Engineer: How can a small helical binder cover exposed hydrophobic side chains while accommodating the acidic residues around them? That is the problem at this site on a DUF1330 domain-containing protein from Halobacteria.

Target: MFEVVCGLVTSITIAEMSTETDSSRKGYALFLEEITDWESYLNDYLPVAAETIENHDGEVIVGHPDPEVIEGEWEHGMSVVIEFPSVADAQAWYDDPAYQEVKLIRVEACEYAHAVICPSFSPEDLPG

Starting minibinder: QKKEEILEAFAKLKEEFKKVVKSEKQERFVDFLENILKFLIENGNEEEAEESLKFLKNYYEKLQ

Co-folded model of the target and the binder:
């Protein structure tokens, strides 16, 4: 009967690395929307939104009101990617009462508005 | 014309931003606002472009 003693030490090390990797994993808020009321967006939404993003350590890393369409339909697609230190930070930003006070202003300023939050791909989570 | 005045004011303001911007994050946000401003001008939305310029001026004052 040869139960492996070396496997215990390896298992502990891998679990610790996995947990640490998950806590450092970036989170992204992605927006695709057509803005039709720019005055409300610029005057009433964006000043507050920008402050809340900063307060949650977010960074707008992609922002273009009319990106080059490579294929398919992307009509009038304001495209924004906000990077946060984690998915939890992105969710905390979205759930912040200060942001929620102006979120509807953004949605109502748009013909359509789509938003998602997703994690980054982390090489540290990949098996060897 | 109004479009030319907005673009000239933006060009001046962009030079002033170089003096106060302290991070890549802030540089990217100015670039985002520039994309909005240029889009609005290109689409003939001069009143909205003035609002975008106003946002840029307020952001500049915040960074000072």
């Amino acid at each position: 009967m040869f139960e492996v003693v070396c496997g215990l030490v390896t298992s502990i090390t891998i679990a610790e690395m996995s947990t640490e990797t998950d806590s450092s994993r970036k989170g992204y808020a992605l927006f695709l929307e057509e803005i039709t009321d720019w005055e409300s967006y610029l005057n009433d939404y964006l000043p507050v939104a920008a402050e809340t993003i900063e307060n949650h350590d977010g960074e707008v890393i992609v922002g273009h009101p009319d990106p080059e369409v490579i294929e398919g339909e992307w009509e009038h697609g304001m495209s924004v990617v906000i990077e946060f230190p984690s998915v939890a930070d992105a969710q905390a930003w979205y759930d912040d009462p200060a942001y929620q006070e102006v979120k509807l202003i953004r949605v109502e300023a748009c013909e359509y508005a789509h938003a998602v939050i997703c994690p980054s791909f982390s090489p540290e989570d990949l098996p060897g | 014309q109004k479009k030319e005045e907005i673009l000239e004011a933006f060009a001046k303001l962009k030079e002033e931003f170089k003096k106060v911007v302290k991070s890549e994050k802030q540089e990217r946000f100015v670039d985002f606002l520039e994309n909005i401003l240029k889009f609005l001008i290109e689409n003939g939305n001069e009143e909205e472009a003035e609002e975008s310029l106003k946002f840029l001026k307020n952001y500049y004052e915040k960074l000072q």

Analyst: All the structures and binding effects we discuss are computed predictions, not measurements.

Engineer: The binder's second helix rests Ile36 against target Trp38 and Met78. What does leucine in place of Ile36 do?

Analyst: It ranks far lower, so isoleucine stays. Leucine keeps both partners and adds target Pro65, while binder Phe32 loses target Val80. Side-chain branching may matter here.

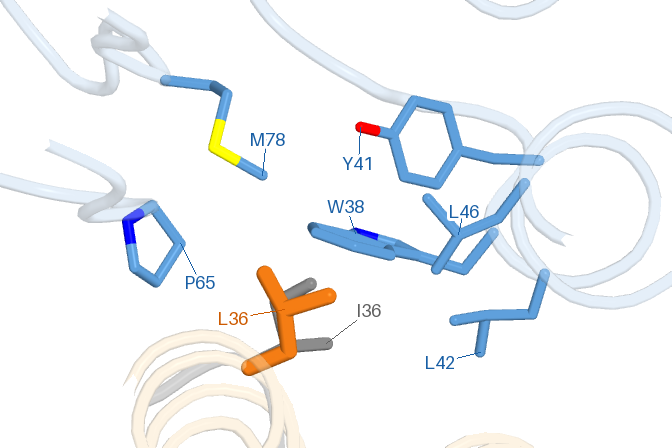
Leucine (orange) in place of Ile36 (gray), with target residues including Trp38, Pro65 and Met78 in blue. Dashes in these pictures mark polar contacts in a single prediction; the text follows the consensus of the predictions, so the two can differ.

Engineer: And tyrosine in place of Phe39, which touches target Trp38, Pro65 and Asp66?

Analyst: That is predicted to bind more tightly and becomes the best design so far. The ring keeps its partners and gains packing and a hydrogen bond with target His76, which may explain the benefit.

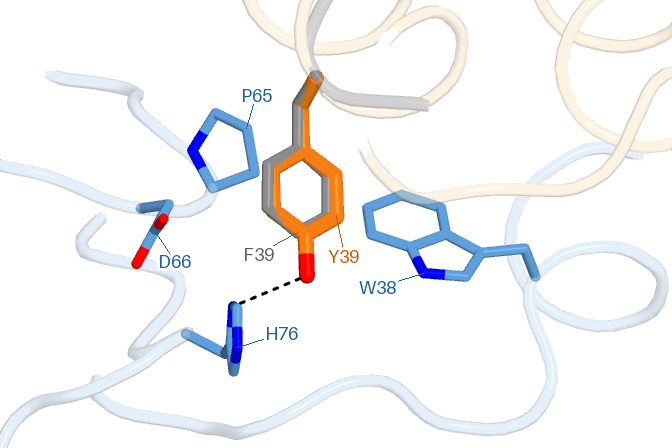
Tyrosine in place of Phe39, with target Trp38, Pro65, Asp66 and His76.

Engineer: What about valine in place of Leu33, which grazes target Leu46?

Analyst: The ranking hardly moves, and leucine stays. Valine is equally peripheral. Binder Tyr39 loses its hydrogen bond while others form elsewhere, so that bond may be dispensable.

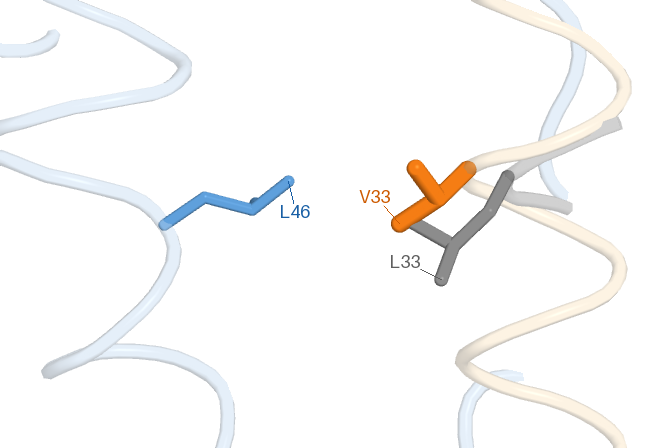
Valine in place of Leu33, beside target Leu46.

Engineer: Take leucine in place of Lys25, methionine in place of Phe29 and tryptophan in place of Phe55. On the target, the lysine touches Glu59 and bonds to Gly58's backbone, the first ring meets Ala50, and the second covers Leu46 and Pro47.

Analyst: Together they rank far lower and are dropped. Leucine loses the backbone bond, methionine adds target Leu46, and tryptophan bonds to target Leu42's backbone. No single change can be blamed.

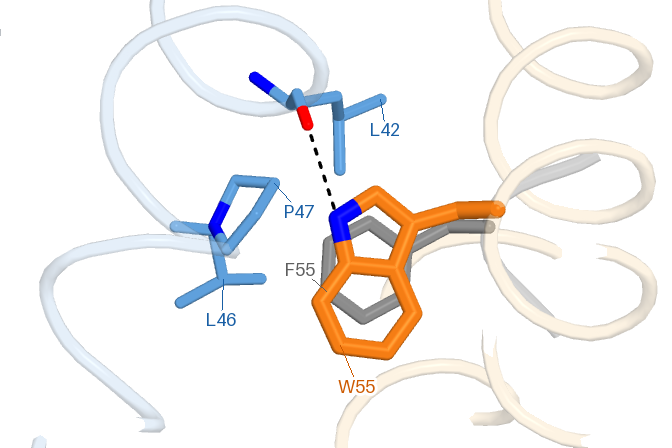
Tryptophan in place of Phe55, with target Leu42, Leu46 and Pro47.

Engineer: How does asparagine in place of Leu40, which leans on target Trp38, fare?

Analyst: It is predicted to bind more weakly, so leucine remains. Asparagine still reaches the tryptophan, but a polar amide probably covers that ring less well.

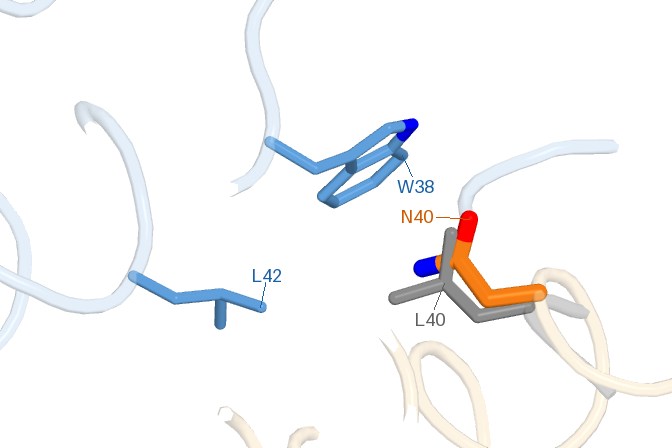
Asparagine in place of Leu40, with target Trp38 and Leu42.

Engineer: And serine in place of Tyr39, which spans target Trp38, Pro65, Asp66 and His76?

Analyst: This step ranks far lower, and tyrosine stays. Of those partners, serine keeps only Pro65. A hydroxyl without the ring seems unable to fill the space.

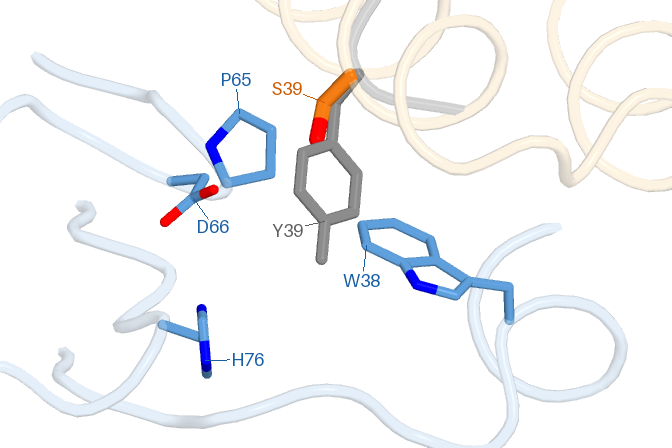
Serine in place of Tyr39, with target Trp38, Pro65, Asp66 and His76.

Engineer: Binder Phe32 lies on target strand residues Val60, Gly63, Met78 and Val80. What happens with methionine in its place?

Analyst: The design ranks lower and is set aside. Methionine gains target Leu46 but loses both valines, suggesting that a broad ring covers the sheet better.

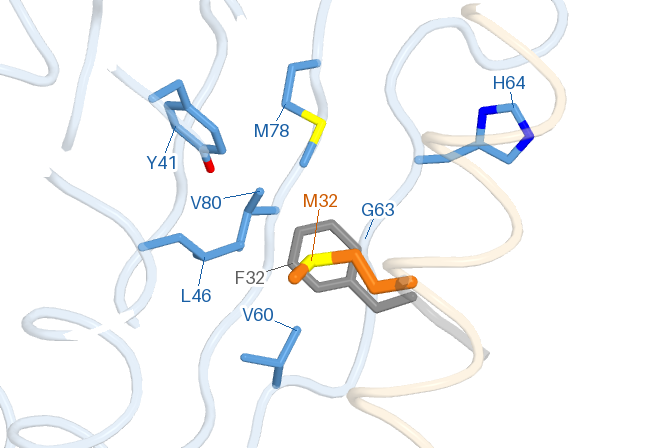
Methionine in place of Phe32, with target Leu46, Val60, Met78 and Val80.

Engineer: Consider phenylalanine in place of Lys25 and tyrosine in place of Glu51. The lysine meets target Gly58 and Glu59; the glutamate bonds to target Asn43 and sits near target Glu39.

Analyst: The pair ranks higher and is carried forward. On the target, phenylalanine covers Ala50, Ile53, Glu54 and Glu59, while tyrosine touches Leu42 and hydrogen-bonds to Glu39. Added packing and relief of charge repulsion could both contribute.

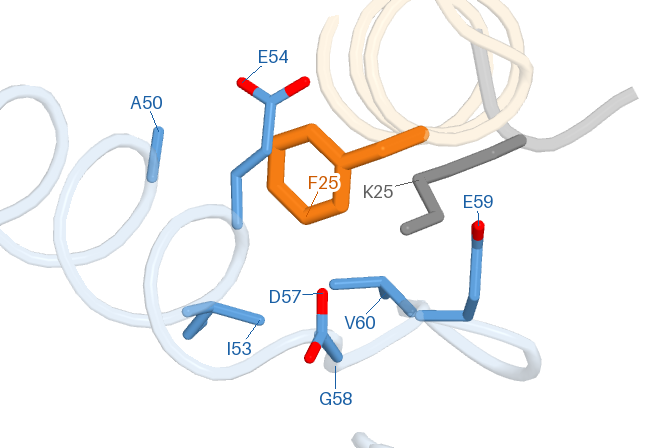
Phenylalanine in place of Lys25, with target Ala50, Ile53, Glu54 and Glu59.

Engineer: What about histidine in place of Phe25, on that same patch?

Analyst: It is predicted to bind more weakly, so phenylalanine stays. Histidine bonds to the backbones of target Ala50 and Gly58 but packs less widely. Those bonds may not repay the cost of burying a polar ring.

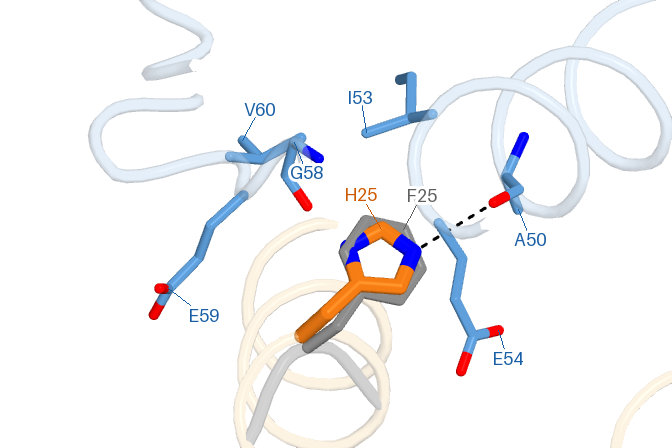
Histidine in place of Phe25, with target Ala50, Ile53, Glu54 and Gly58.

Engineer: Suppose histidine in place of Phe25 comes with isoleucine in place of Phe29, which touches target Leu46, Ala50 and Val60, and valine in place of Ile41, which has no steady partner.

Analyst: They rank about level with the best design so far and are not kept. Histidine bonds to target Ala50's backbone, isoleucine touches that alanine, and valine stays off the interface. The companions apparently offset histidine's cost.

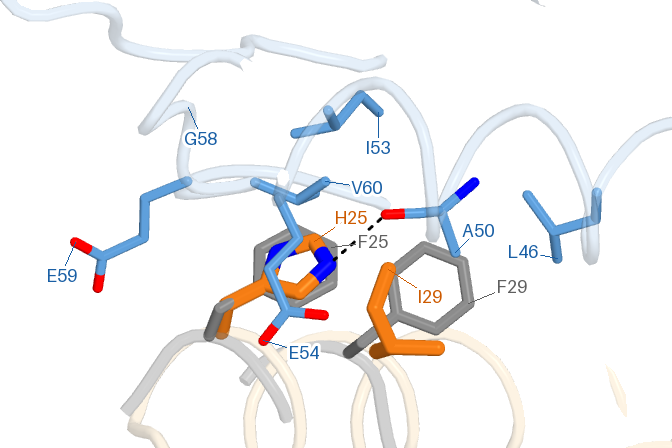
Histidine in place of Phe25 and isoleucine in place of Phe29, with target Leu46, Ala50 and Ile53.

Engineer: And methionine in place of both Arg28, which forms a salt bridge with target Glu59, and Tyr39, which bonds to target His76?

Analyst: That ranks lower and is discarded. Both polar links vanish, and either loss could matter, though binder Met39 still touches target Trp38 and Pro65.

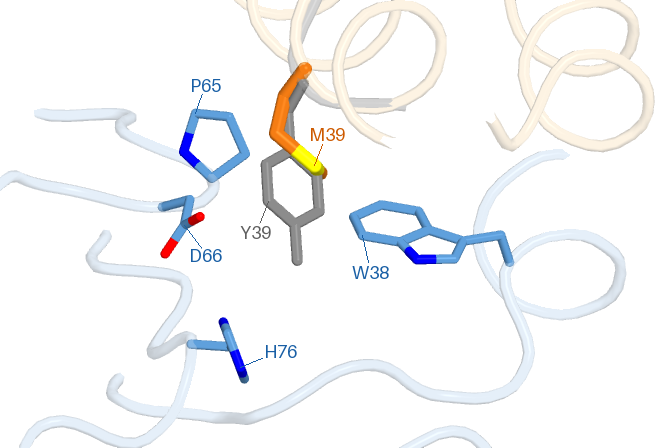
Methionine in place of Tyr39, with target Trp38, Pro65, Asp66 and His76.

Engineer: What of methionine in place of Phe32, Leu40 and Phe55, which respectively cover the target's sheet, its Trp38, and its Leu46 and Pro47?

Analyst: The design is predicted to bind far more weakly, so all three revert. Binder Met32 again loses the target valines, while the other two keep their partners. Flexible chains may fit these surfaces less snugly.

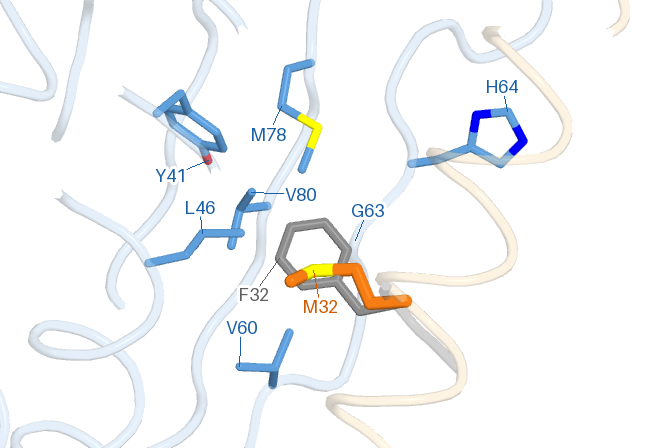
Methionine in place of Phe32, with target Val60, Gly63, Met78 and Val80.

Engineer: And valine in place of Leu13, in the first helix, with no steady target contact?

Analyst: The ranking is essentially unchanged, and leucine stays. Valine also misses the target, which probably explains it.

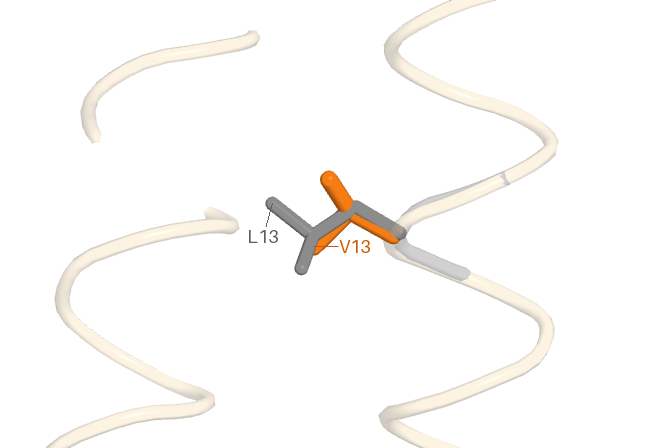
Valine in place of Leu13, with no target residue nearby.

Engineer: Take aspartate in place of Glu24, near target Glu59; tyrosine in place of Ser52, grazing target Leu42; and methionine in place of Phe55, on target Leu46 and Pro47.

Analyst: This step ranks lower and is dropped. Aspartate hardly reaches the target, while tyrosine and methionine both settle on its Leu42. Uncovering target Leu46 and Pro47 is one possible cost.

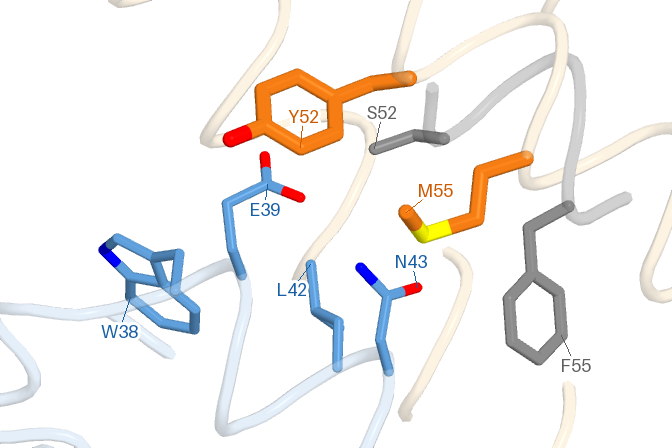
Methionine in place of Phe55 and tyrosine in place of Ser52, with the old binder overlaid on the new pose, near target Leu42 and Asn43.

Engineer: How about phenylalanine in place of Ile36, methionine in place of Tyr39 and tryptophan in place of Glu48? All three old residues touch target Trp38.

Analyst: The combination ranks far lower and is rejected. Its placement is too uncertain to read contacts from, so crowding around that tryptophan is only a guess.

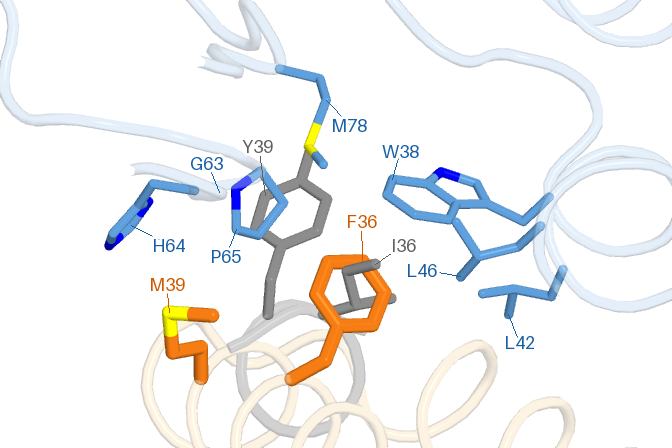
Phenylalanine in place of Ile36 and methionine in place of Tyr39, with target Trp38, Pro65 and Met78.

Engineer: And lysine in place of Ser23, valine in place of Arg28 and isoleucine in place of Glu48? Their present target partners are Glu54, Glu59 and Trp38, respectively.

Analyst: That design is predicted to bind far more weakly and is not kept. Lysine forms a salt bridge with target Glu54 and isoleucine retains the tryptophan contact, but valine gives up the bridge to target Glu59, plausibly part of the cost.

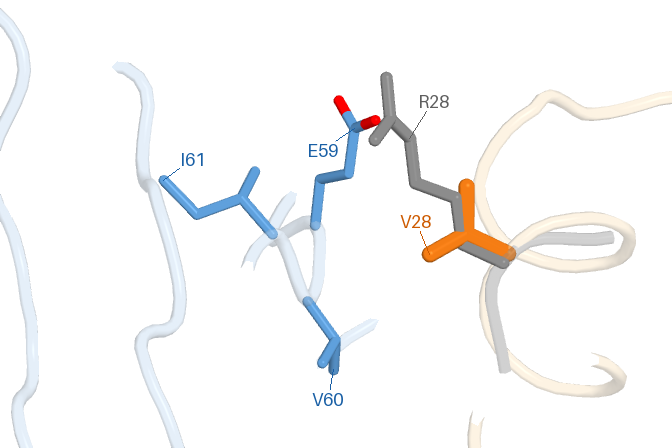
Valine in place of Arg28, with target Glu59, Val60 and Ile61.

Engineer: Consider isoleucine in place of Phe29, on target Leu46, Ala50 and Val60; lysine in place of Asn45, a loop residue without steady contact; and alanine in place of Ser52, skimming target Leu42.

Analyst: It ranks higher, giving a new best design so far. The new residues only brush the target, so their contacts do not explain the gain. Binder Phe32 reaches target Leu46 and binder Ile36 reaches target Pro65, which may reflect better seating.

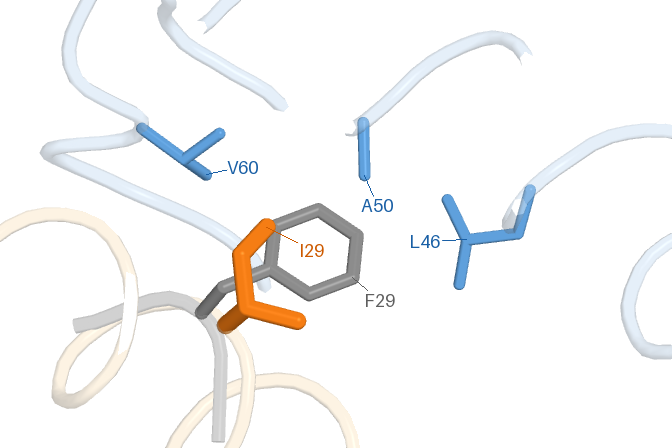
Isoleucine in place of Phe29, with target Leu46, Ala50 and Val60.

Engineer: What about histidine in place of Tyr39, between target Trp38 and His76; serine in place of Lys54, grazing target Asn43; and tyrosine in place of Phe55, on target Leu46 and Pro47?

Analyst: They rank about the same and are not adopted. Histidine keeps only target Pro65 and Asp66, serine has no steady contact, and tyrosine adds a bond to target Leu46's backbone. Gains and losses may cancel.

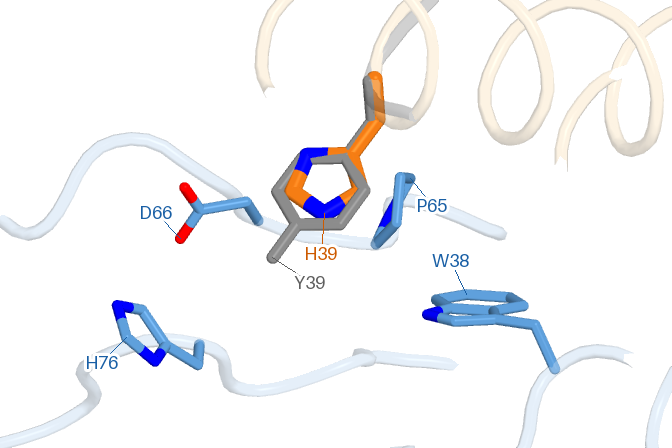
Histidine in place of Tyr39, with target Trp38, Pro65, Asp66 and His76.

Engineer: And tyrosine in place of Glu48, on target Trp38, with isoleucine in place of Ala52, just reaching target Leu42?

Analyst: Predicted binding is much the same, and neither is kept. Tyrosine adds target Glu39 and isoleucine rests on target Leu42, but extra contact brings no evident benefit.

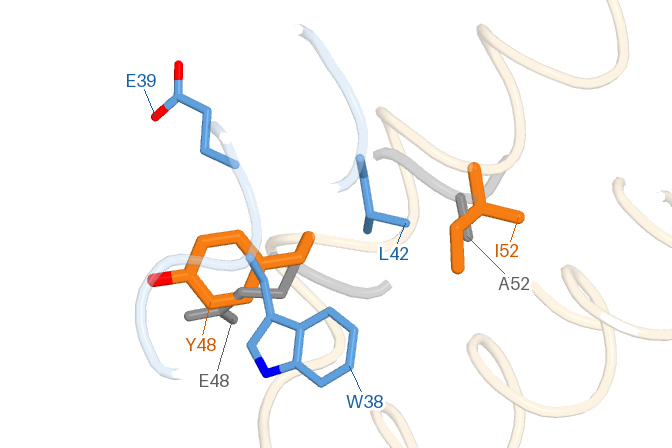
Tyrosine in place of Glu48 and isoleucine in place of Ala52, with target Trp38, Glu39 and Leu42.

Engineer: Which design is best overall?

Analyst: The one carrying Phe25, Ile29, Tyr39, Lys45, Tyr51 and Ala52. It ranks far higher than the start, and its interface is confidently predicted.

Final sequence: QKKEEILEAFAKLKEEFKKVVKSEFQERIVDFLENILKYLIENGKEEEAEYALKFLKNYYEKLQ

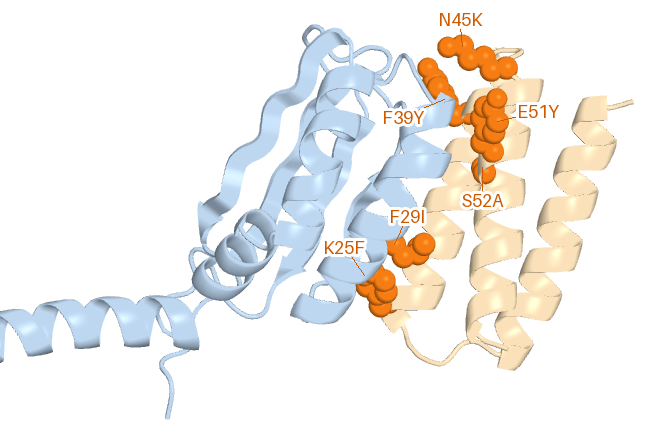
The final complex, with the target pale blue, the binder pale orange and the changed side chains as orange spheres.

Engineer: So what does this target want from a binder?

Analyst: The predictions favor a closely fitted hydrophobic center: binder Phe32 on the target's sheet, Ile36 and Leu40 against its Trp38, and Tyr39 reaching its Pro65 and His76. Around that, they favor a nonpolar ring at binder position 25. Evidence from combined changes alone also supports binder Arg28 facing target Glu59, binder Tyr51 beside target Glu39, and an aromatic residue at binder position 55 over target Leu46 and Pro47.

On the binder, they argue against methionine at 32, leucine at 36, serine at 39 and asparagine at 40. Even a conservative swap can be costly in the center, and a new hydrogen bond need not make up for lost packing.